The starting design was an 87-residue helical minibinder, modelled with its first two helices lying against a TNT domain-containing protein from Bacilli. All structures and binding effects described here were predicted by computation, and none was measured in a laboratory.

Starting design: HNEFDFLIEKFYDYLILLGREKIPEEDAKILQKLAVEIAEIVSKGKIDKKKLIKLFEKMYKVVKKYGSENAKKLLETIEELIKLLKQ

Target, possibly one domain of the full protein: MVDKAGKPITVDADLKAGQIIDRYGNSFGKFTSPVEDGNILAYDTRGLPYPESSKTYHQYEVVTDINLENVQKAYNKLSPVEQGKLANDMIKHKFSLEDIANPKSGKISKVFGAGGGTQIQLGTVVDWYEKLNLLKEVK

In silico complex, binder last:
Amino acid sequence: MVDKAGKPITVDADLKAGQIIDRYGNSFGKFTSPVEDGNILAYDTRGLPYPESSKTYHQYEVVTDINLENVQKAYNKLSPVEQGKLANDMIKHKFSLEDIANPKSGKISKVFGAGGGTQIQLGTVVDWYEKLNLLKEVK
Amino acid sequence: HNEFDFLIEKFYDYLILLGREKIPEEDAKILQKLAVEIAEIVSKGKIDKKKLIKLFEKMYKVVKKYGSENAKKLLETIEELIKLLKQ
């Protein structure tokens, strides 16, 4: 289902501690997909415009339930310097702690491939989720 | 960790967002072809800056006809990338 602009209708992703998400690309992006019971979504279903071979592959474990209470606690644990950097990024890129706490999930339409995969759009880049200790890369 | 790695990922993110908008299939194919060529150059250890700039300029021409916020941000990101590559 899409809105009148052709954008997919999304719902809140309910990211819980222990869940795994993955991404093709460095940590300065915000698009991920779920990994459920070790099942990795086929690349062609992800709506990515670049080839699989051109990007590094990463998996992340959710460290704590992603909600506003835990995001606020994580923000408060940042150094004053990093709090300032995140605050500046929130102004510059127009996102909030609430956005970080409420990533969106939705199915991808046919545009850069077959589509049909579930995409999780984080409220900011993975790098901030790692610095906030909300995600950690799985080895 | 350098500014190029940041801008290139930002470029891909806005391209993903633009692709989620309702755009003509023919334009989506052109954008995807250009994105593939860009990604192949970027993944190499030695980047052909002249070729990469030309690919970004071709993408700019396609994207500039769209008026959405994602298209505007994509154009800005392309401009920053071209400027960085010309340094």
């Amino acid at each position: 289902m899409v809105d009148k602009a052709g954008k997919p209708i999304t719902v809140d992703a309910d990211l819980k501690a222990g869940q795994i998400i993955d991404r093709y690309g460095n940590s300065f992006g915000k698009f991920t997909s779920p990994v459920e019971d070790g099942n990795i979504l086929a690349y062609d279903t992800r709506g990515l415009p670049y080839p699989e071979s051109s990007k590094t592959y990463h998996q992340y474990e959710v460290v704590t339930d992603i909600n506003l209470e835990n995001v606020q606690k994580a923000y408060n644990k940042l150094s004053p310097v990093e709090q300032g950097k995140l605050a500046n990024d929130m102004i510059k890129h127009k996102f909030s702690l609430e956005d970080i706490a409420n990533p969106k999930s939705g199915k991808i339409s046919k545009v850069f491939g077959a589509g049909g995969g579930t995409q999780i759009q984080l409220g900011t880049v993975v790098d901030w989720y790692e610095k906030l200790n909300l995600l950690k890369e799985v080895k | 960790h350098n500014e190029f790695d940041f801008l290139i990922e930002k470029f891909y993110d806005y391209l993903i967002l633009l692709g989620r908008e309702k755009i003509p299939e023919e334009d989506a194919k052109i954008l995807q072809k250009l994105a593939v060529e860009i990604a192949e150059i970027v993944s190499k250890g030695k980047i052909d800056k002249k070729k990469l700039i030309k690919l970004f300029e071709k993408m700019y021409k396609v994207v500039k006809k769209y008026g959405s916020e994602n298209a505007k941000k994509l154009l800005e990101t392309i401009e920053e990338l071209i400027k960085l590559l010309k340094q």

Helix 1 supplied most of the interface. Its E9 formed salt bridges with target R23 and K55, D13 hydrogen-bonded to the backbone of target K30, and R20 hydrogen-bonded to target Q119 and Q121. Around them, binder F6, Y12, L15, I16 and L17 covered a largely hydrophobic surface that included target F28, F31, P49, Y50 and F112. From helix 2, Q32, A35, V36 and S43 met target F112, P49, P51 and S54, respectively.

The first step, E21R in helix 1, left predicted binding about the same. The glutamate had no steady partner, whereas arginine lay against target K7. Elsewhere, binder Q32 lost its hydrogen bond to the backbone of target F112. The exchange brought no net benefit, and the starting design remained the current lead.

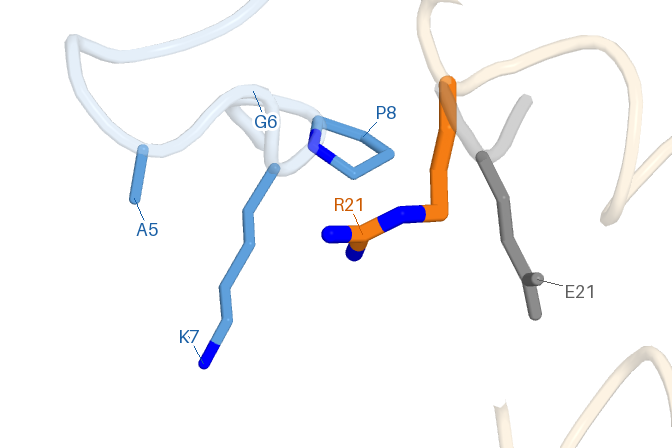
E21R is shown near target G6, K7 and P8, with the old side chain in gray, the new one in orange and target residues in blue. In every panel, a dashed line is a polar contact in that particular model; a bond that most other predictions lack is treated as absent in the text.

Step 2 combined Y12F and G19A in helix 1, and predicted affinity increased. Phenylalanine kept the tyrosine's contacts with target Y50 and K55, suggesting that the hydroxyl was dispensable. Alanine settled against target V111 and F112, which glycine had only grazed, although binder L15, I16 and Q32 gave up some contact. An added methyl group can fill space and favor a helix, but neither mutation was tested alone. Both were carried forward.

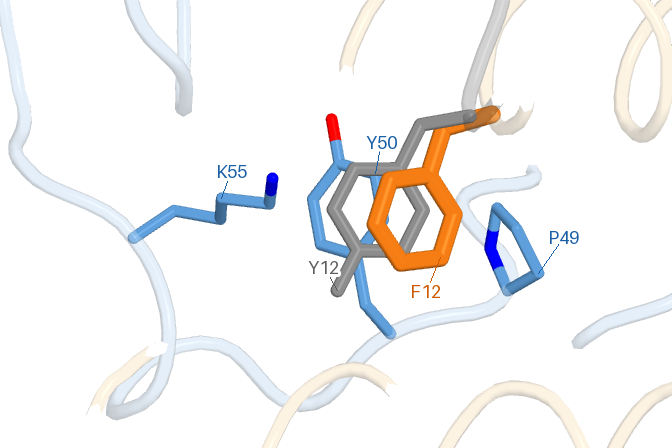
Y12F is shown beside target P49, Y50 and K55.

With D5K in helix 1 and K22R in the following loop, predicted binding was weaker. Lysine 5 kept the aspartate's contact with target F28 and also lay against N26. Arginine 22, like the lysine before it, only skimmed target G6, now along with V2 and D3. These contacts did not explain the decline, and the pair was dropped.

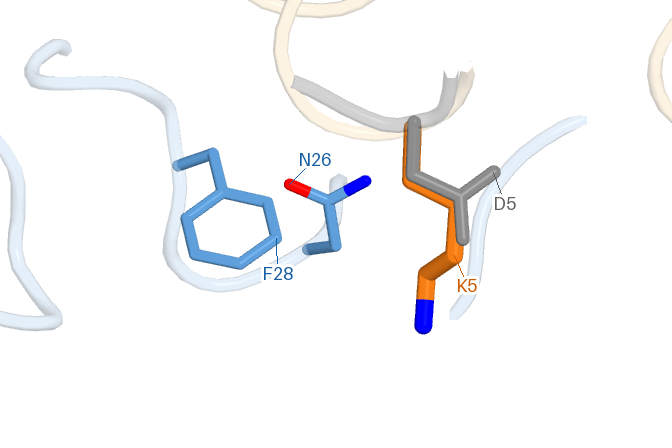
D5K is shown with target N26 and F28.

K22I alone was predicted to destabilize the complex. Isoleucine made firmer contact with target G6 than lysine had, so closer packing was not enough. This loop position may be better served by a flexible, charged side chain.

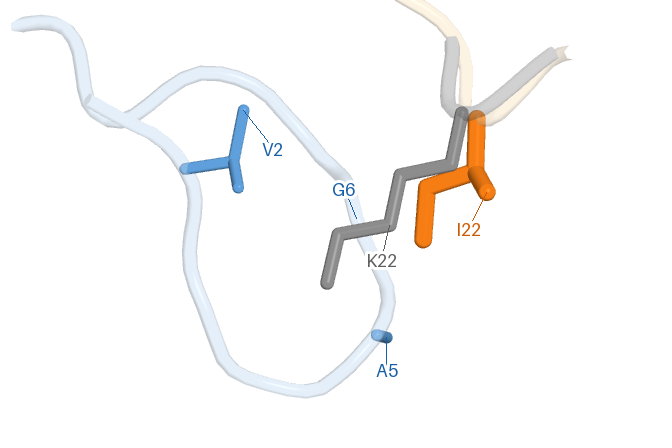
K22I is shown near target V2, A5 and G6.

Step 5 paired L15M in helix 1 with A35I in helix 2, and predicted affinity decreased. Leucine had rested on target P49, while methionine only brushed P49 and F112. Isoleucine 35 kept alanine's contact with target P49 and extended to Y50. Since both positions faced the same proline, extra bulk at one may have disturbed the other.

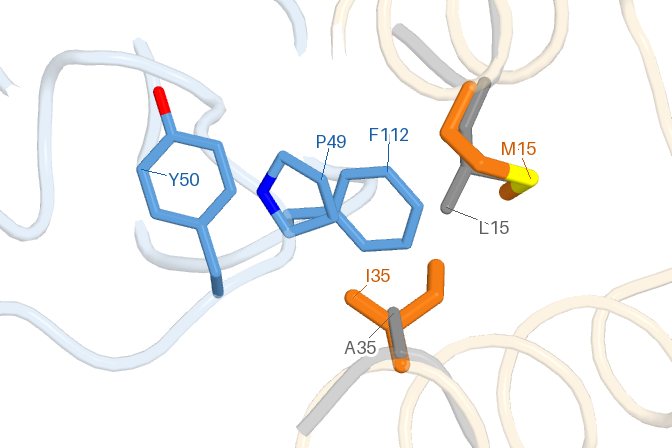
A35I and L15M are shown around target P49, Y50 and F112.

Predicted binding was also weaker after Q32L in helix 2. Leucine retained glutamine's contact with target F112 and added P49, a seemingly good hydrophobic match. However, contacts shifted along helix 1: binder D5 and E9 gained hydrogen bonds to target N26, while A19 left target V111 and R20 lost its bond to target Q119. The local gain may have come at the expense of the wider fit.

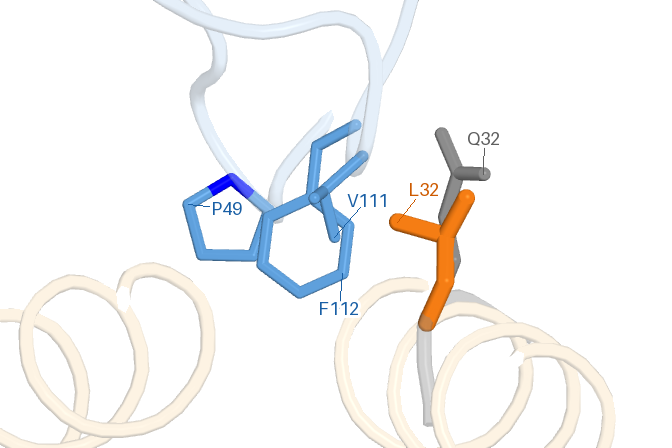
Q32L is shown with target P49, V111 and F112.

The loop mutation K22P lowered predicted affinity. Proline, like lysine, made only glancing contact with target G6, so the interface offered no explanation. Its ring restricts the backbone, which may have suited this loop poorly.

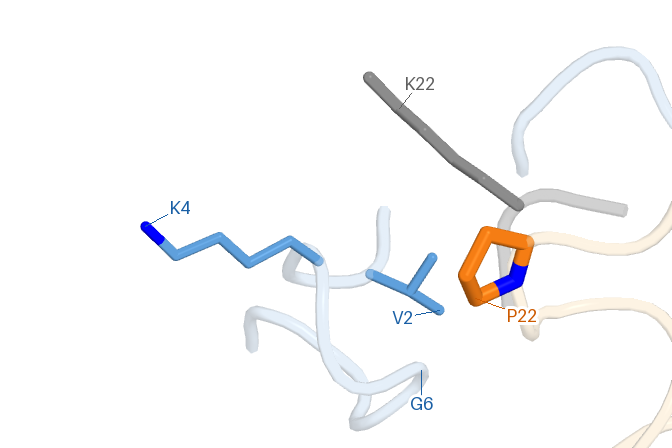
K22P is shown near target V2, K4 and G6.

In step 8, F6Y in helix 1 and Q32K in helix 2 were together predicted to destabilize the complex. Tyrosine stayed on target F28 and hydrogen-bonded to H93, against which phenylalanine had simply packed. Lysine kept the contact with target F112 and bonded to its backbone. Polar groups must shed water to form such bonds, a cost that may not have been repaid here.

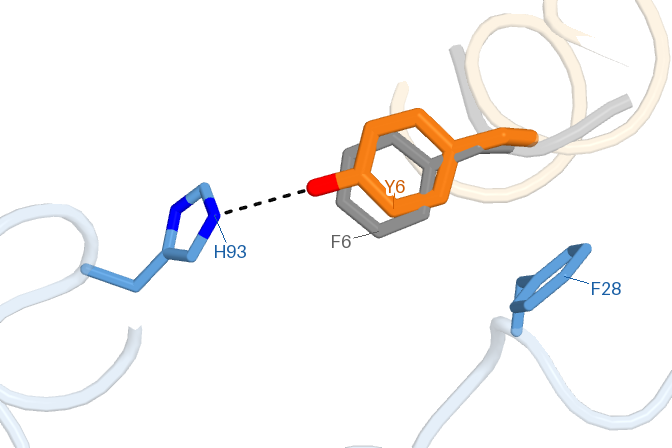
F6Y is shown beside target F28 and H93.

F12E in helix 1 made predicted binding weaker. Glutamate still touched target Y50 and formed a salt bridge with K55, where the phenyl ring had packed against both. The broad nonpolar face of a ring was apparently worth more here than a charge pair.

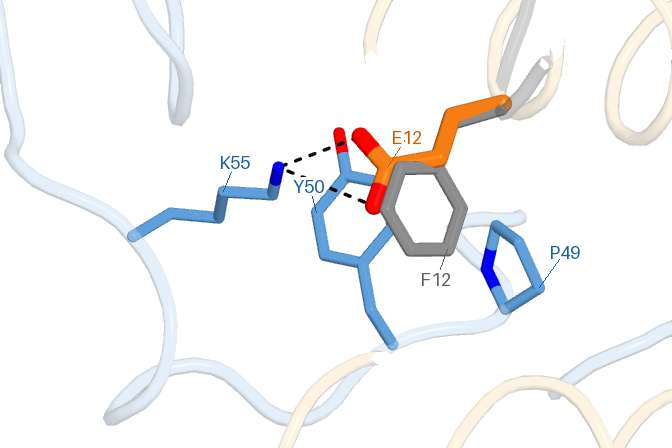
F12E is shown with target P49, Y50 and K55.

At the neighboring position, D13W sharply decreased predicted affinity. Aspartate had fitted against target G29 and F31 while hydrogen-bonding to the K30 backbone. The tryptophan variant could not be placed reliably, so its contacts were unknown. A bulky ring probably could not replace a short hydrogen-bond acceptor so close to the target's main chain.

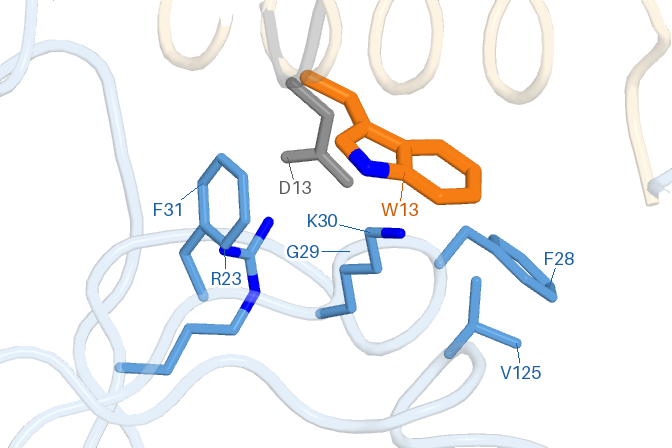
D13W is shown among target R23, F28, G29, K30 and F31.

Step 11, V36S in helix 2, was predicted to stabilize the complex. Serine preserved valine's contact with target P51 and added a hydrogen bond to the P49 backbone. Nearby, binder Q32 reached target P49 and regained its bond to the F112 backbone, although binder K73 came near the like-charged target K94. Proline's backbone can only accept hydrogen bonds, so a small hydroxyl donor plausibly suited it. S36 joined F12 and A19 in the current lead.

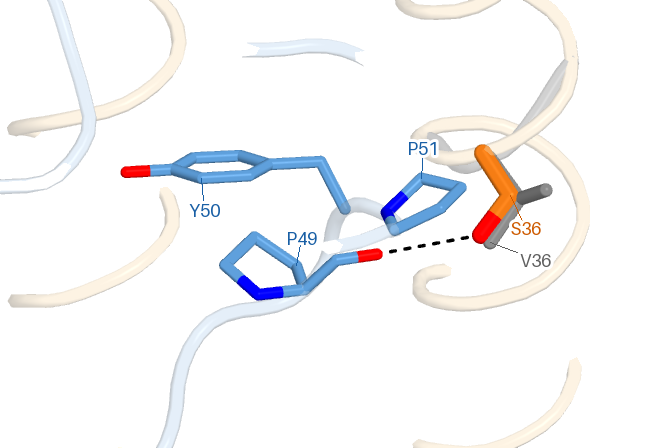
V36S is shown beside target P49, Y50 and P51.

With L15I in helix 1, predicted binding became stronger. Leucine had contacted only target P49 in the current lead, whereas isoleucine spanned P49 and F112. The side chains are the same size, so the gain probably came from where they branch. It came despite lost hydrogen bonds from binder R20 to target Q119 and from binder Q32 to target F112. The mutation was kept.

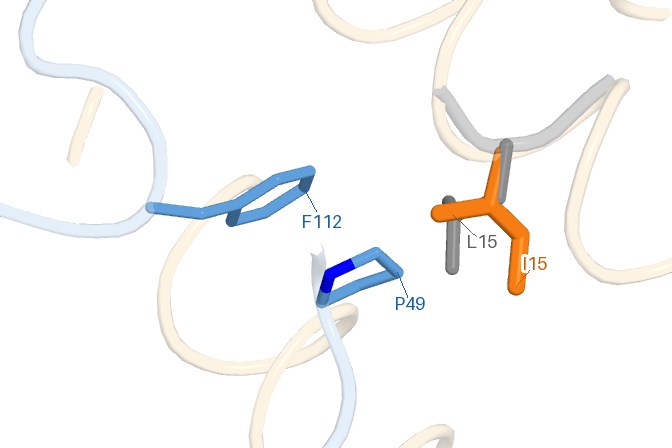
L15I is shown with target P49 and F112.

Q32W in helix 2 was predicted to destabilize the complex severely. Glutamine had lain against target P49 and F112, and no dependable arrangement emerged for the tryptophan variant. Crowding was a possible cause, since binder I15 occupied the same patch.

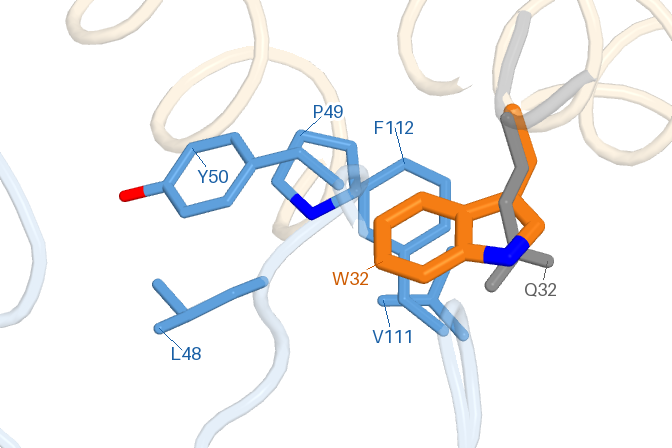
Q32W, laid onto the earlier design's pose, is shown with target P49, Y50, V111 and F112.

Step 14 combined H1M at the binder's N terminus with Q32L, and predicted affinity fell. Methionine reached target F28, where histidine had no steady contact. Leucine touched the same target residues as glutamine, but binder S36 lost its hydrogen bond to the target P49 backbone. The result agreed with Q32L alone, though the share due to H1M was unresolved.

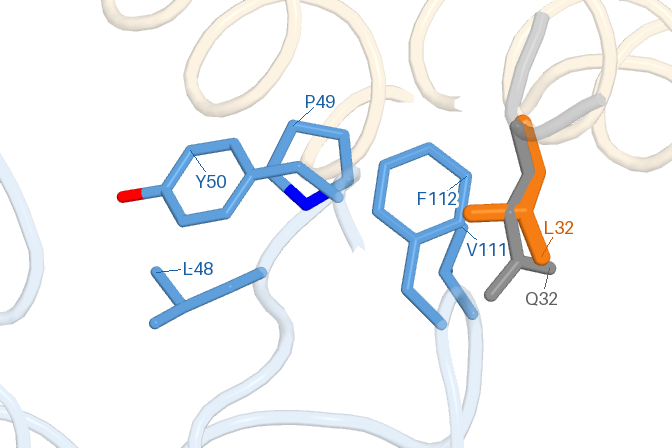
Q32L is shown among target L48, P49, Y50, V111 and F112.

Together, K10N and I16L in helix 1 weakened predicted binding. Lysine's faint contact with target H93 disappeared with asparagine. Leucine kept isoleucine's contacts with target F31 and P49 and added L48, while binder D13 gained a salt bridge to target R23. These mostly added contacts did not account for the outcome.

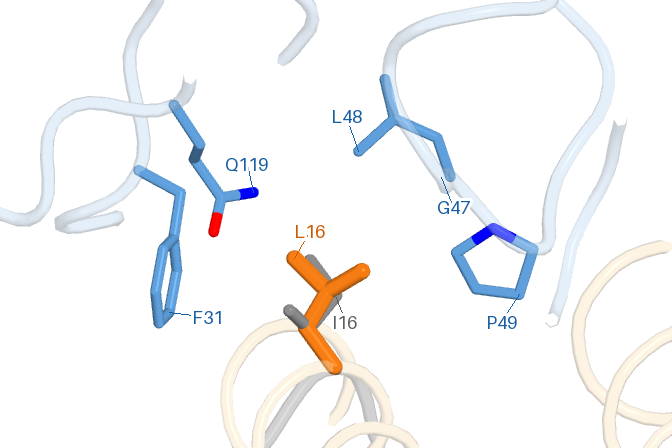
I16L is shown near target F31, L48 and P49.

When R20Q in helix 1 accompanied Q32K, predicted affinity decreased. Arginine had hydrogen-bonded to target Q121, whereas the shorter glutamine lay against target I108 and bonded to S109. Lysine 32 preserved the contacts with target P49 and F112. Losing arginine's reach may have mattered, but Q32K could also have been responsible.

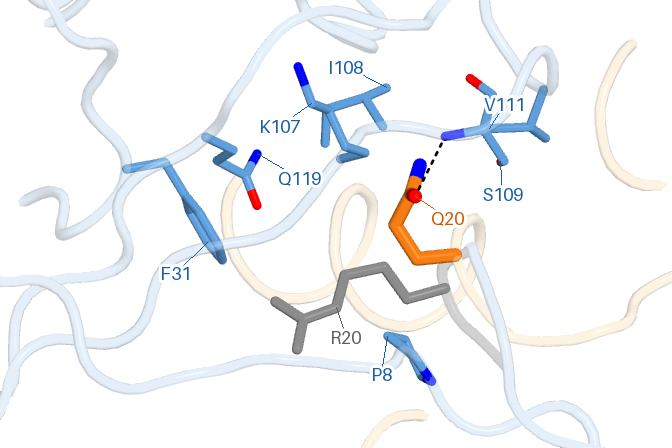
R20Q is shown with target P8, I108, S109 and Q119.

Step 17 introduced E9M in helix 1 and E40Y in helix 2, and predicted binding was far weaker. Methionine lost glutamate's salt bridges to target R23 and K55, retaining only the contact with F28. Tyrosine 40 lost the contact with target P51, and binder D5 and F6 came away from target F28. Removing the charge at position 9 probably loosened this end of helix 1, although the two mutations were not separated.

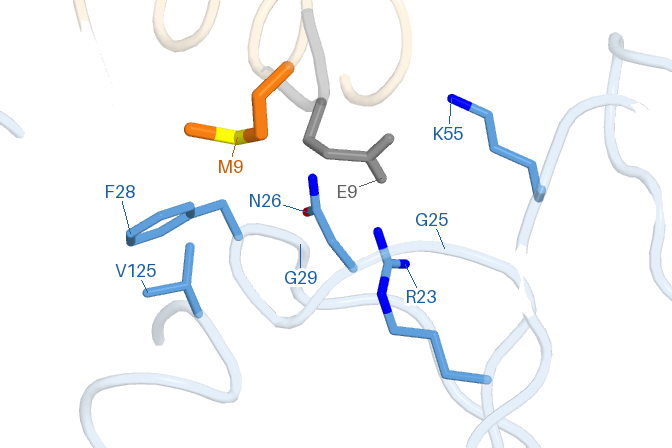
E9M is shown among target R23, N26, F28 and K55.

The best design overall was the lead from step 12, carrying Y12F, L15I, G19A and V36S. Its predicted binding was far stronger than that of the starting design, and its interface was modelled with confidence.

Final design: HNEFDFLIEKFFDYIILLAREKIPEEDAKILQKLASEIAEIVSKGKIDKKKLIKLFEKMYKVVKKYGSENAKKLLETIEELIKLLKQ

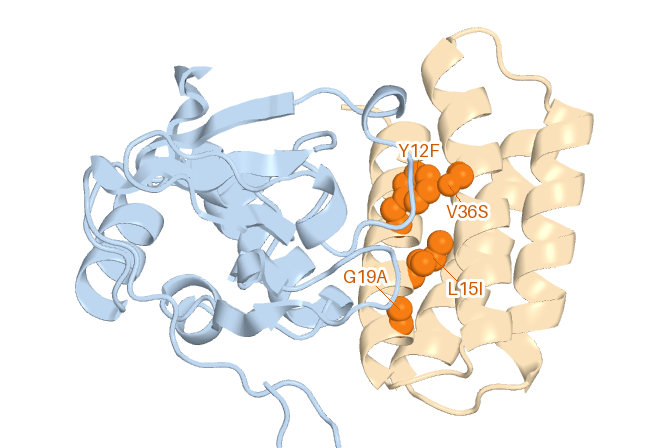
The whole final complex is shown with the target in pale blue, the binder in pale orange and the side chains that differ from the start as orange spheres.

Against this target, the predictions favored a closely fitted hydrophobic face on helix 1: F12 against target Y50 and K55, I15 across target P49 and F112, I16 and L17 on target F31, F6 on target F28, and a small A19 beside target V111 and F112. They also favored keeping the binder's polar anchors, with an acidic E9 for target R23 and K55, a short D13 for the target K30 backbone and, less certainly, a long R20 for target Q121. On helix 2, they preferred glutamine at 32, a small hydrogen-bond donor at 36 and, tentatively, alanine at 35.

The changes to avoid, on these predictions, were tryptophan at binder positions 13 or 32, leucine at 32, glutamate in place of the ring at 12, isoleucine or proline at 22, and probably loss of the negative charge at 9. Extra contacts alone were a poor guide, since several variants gained them while predicted affinity fell.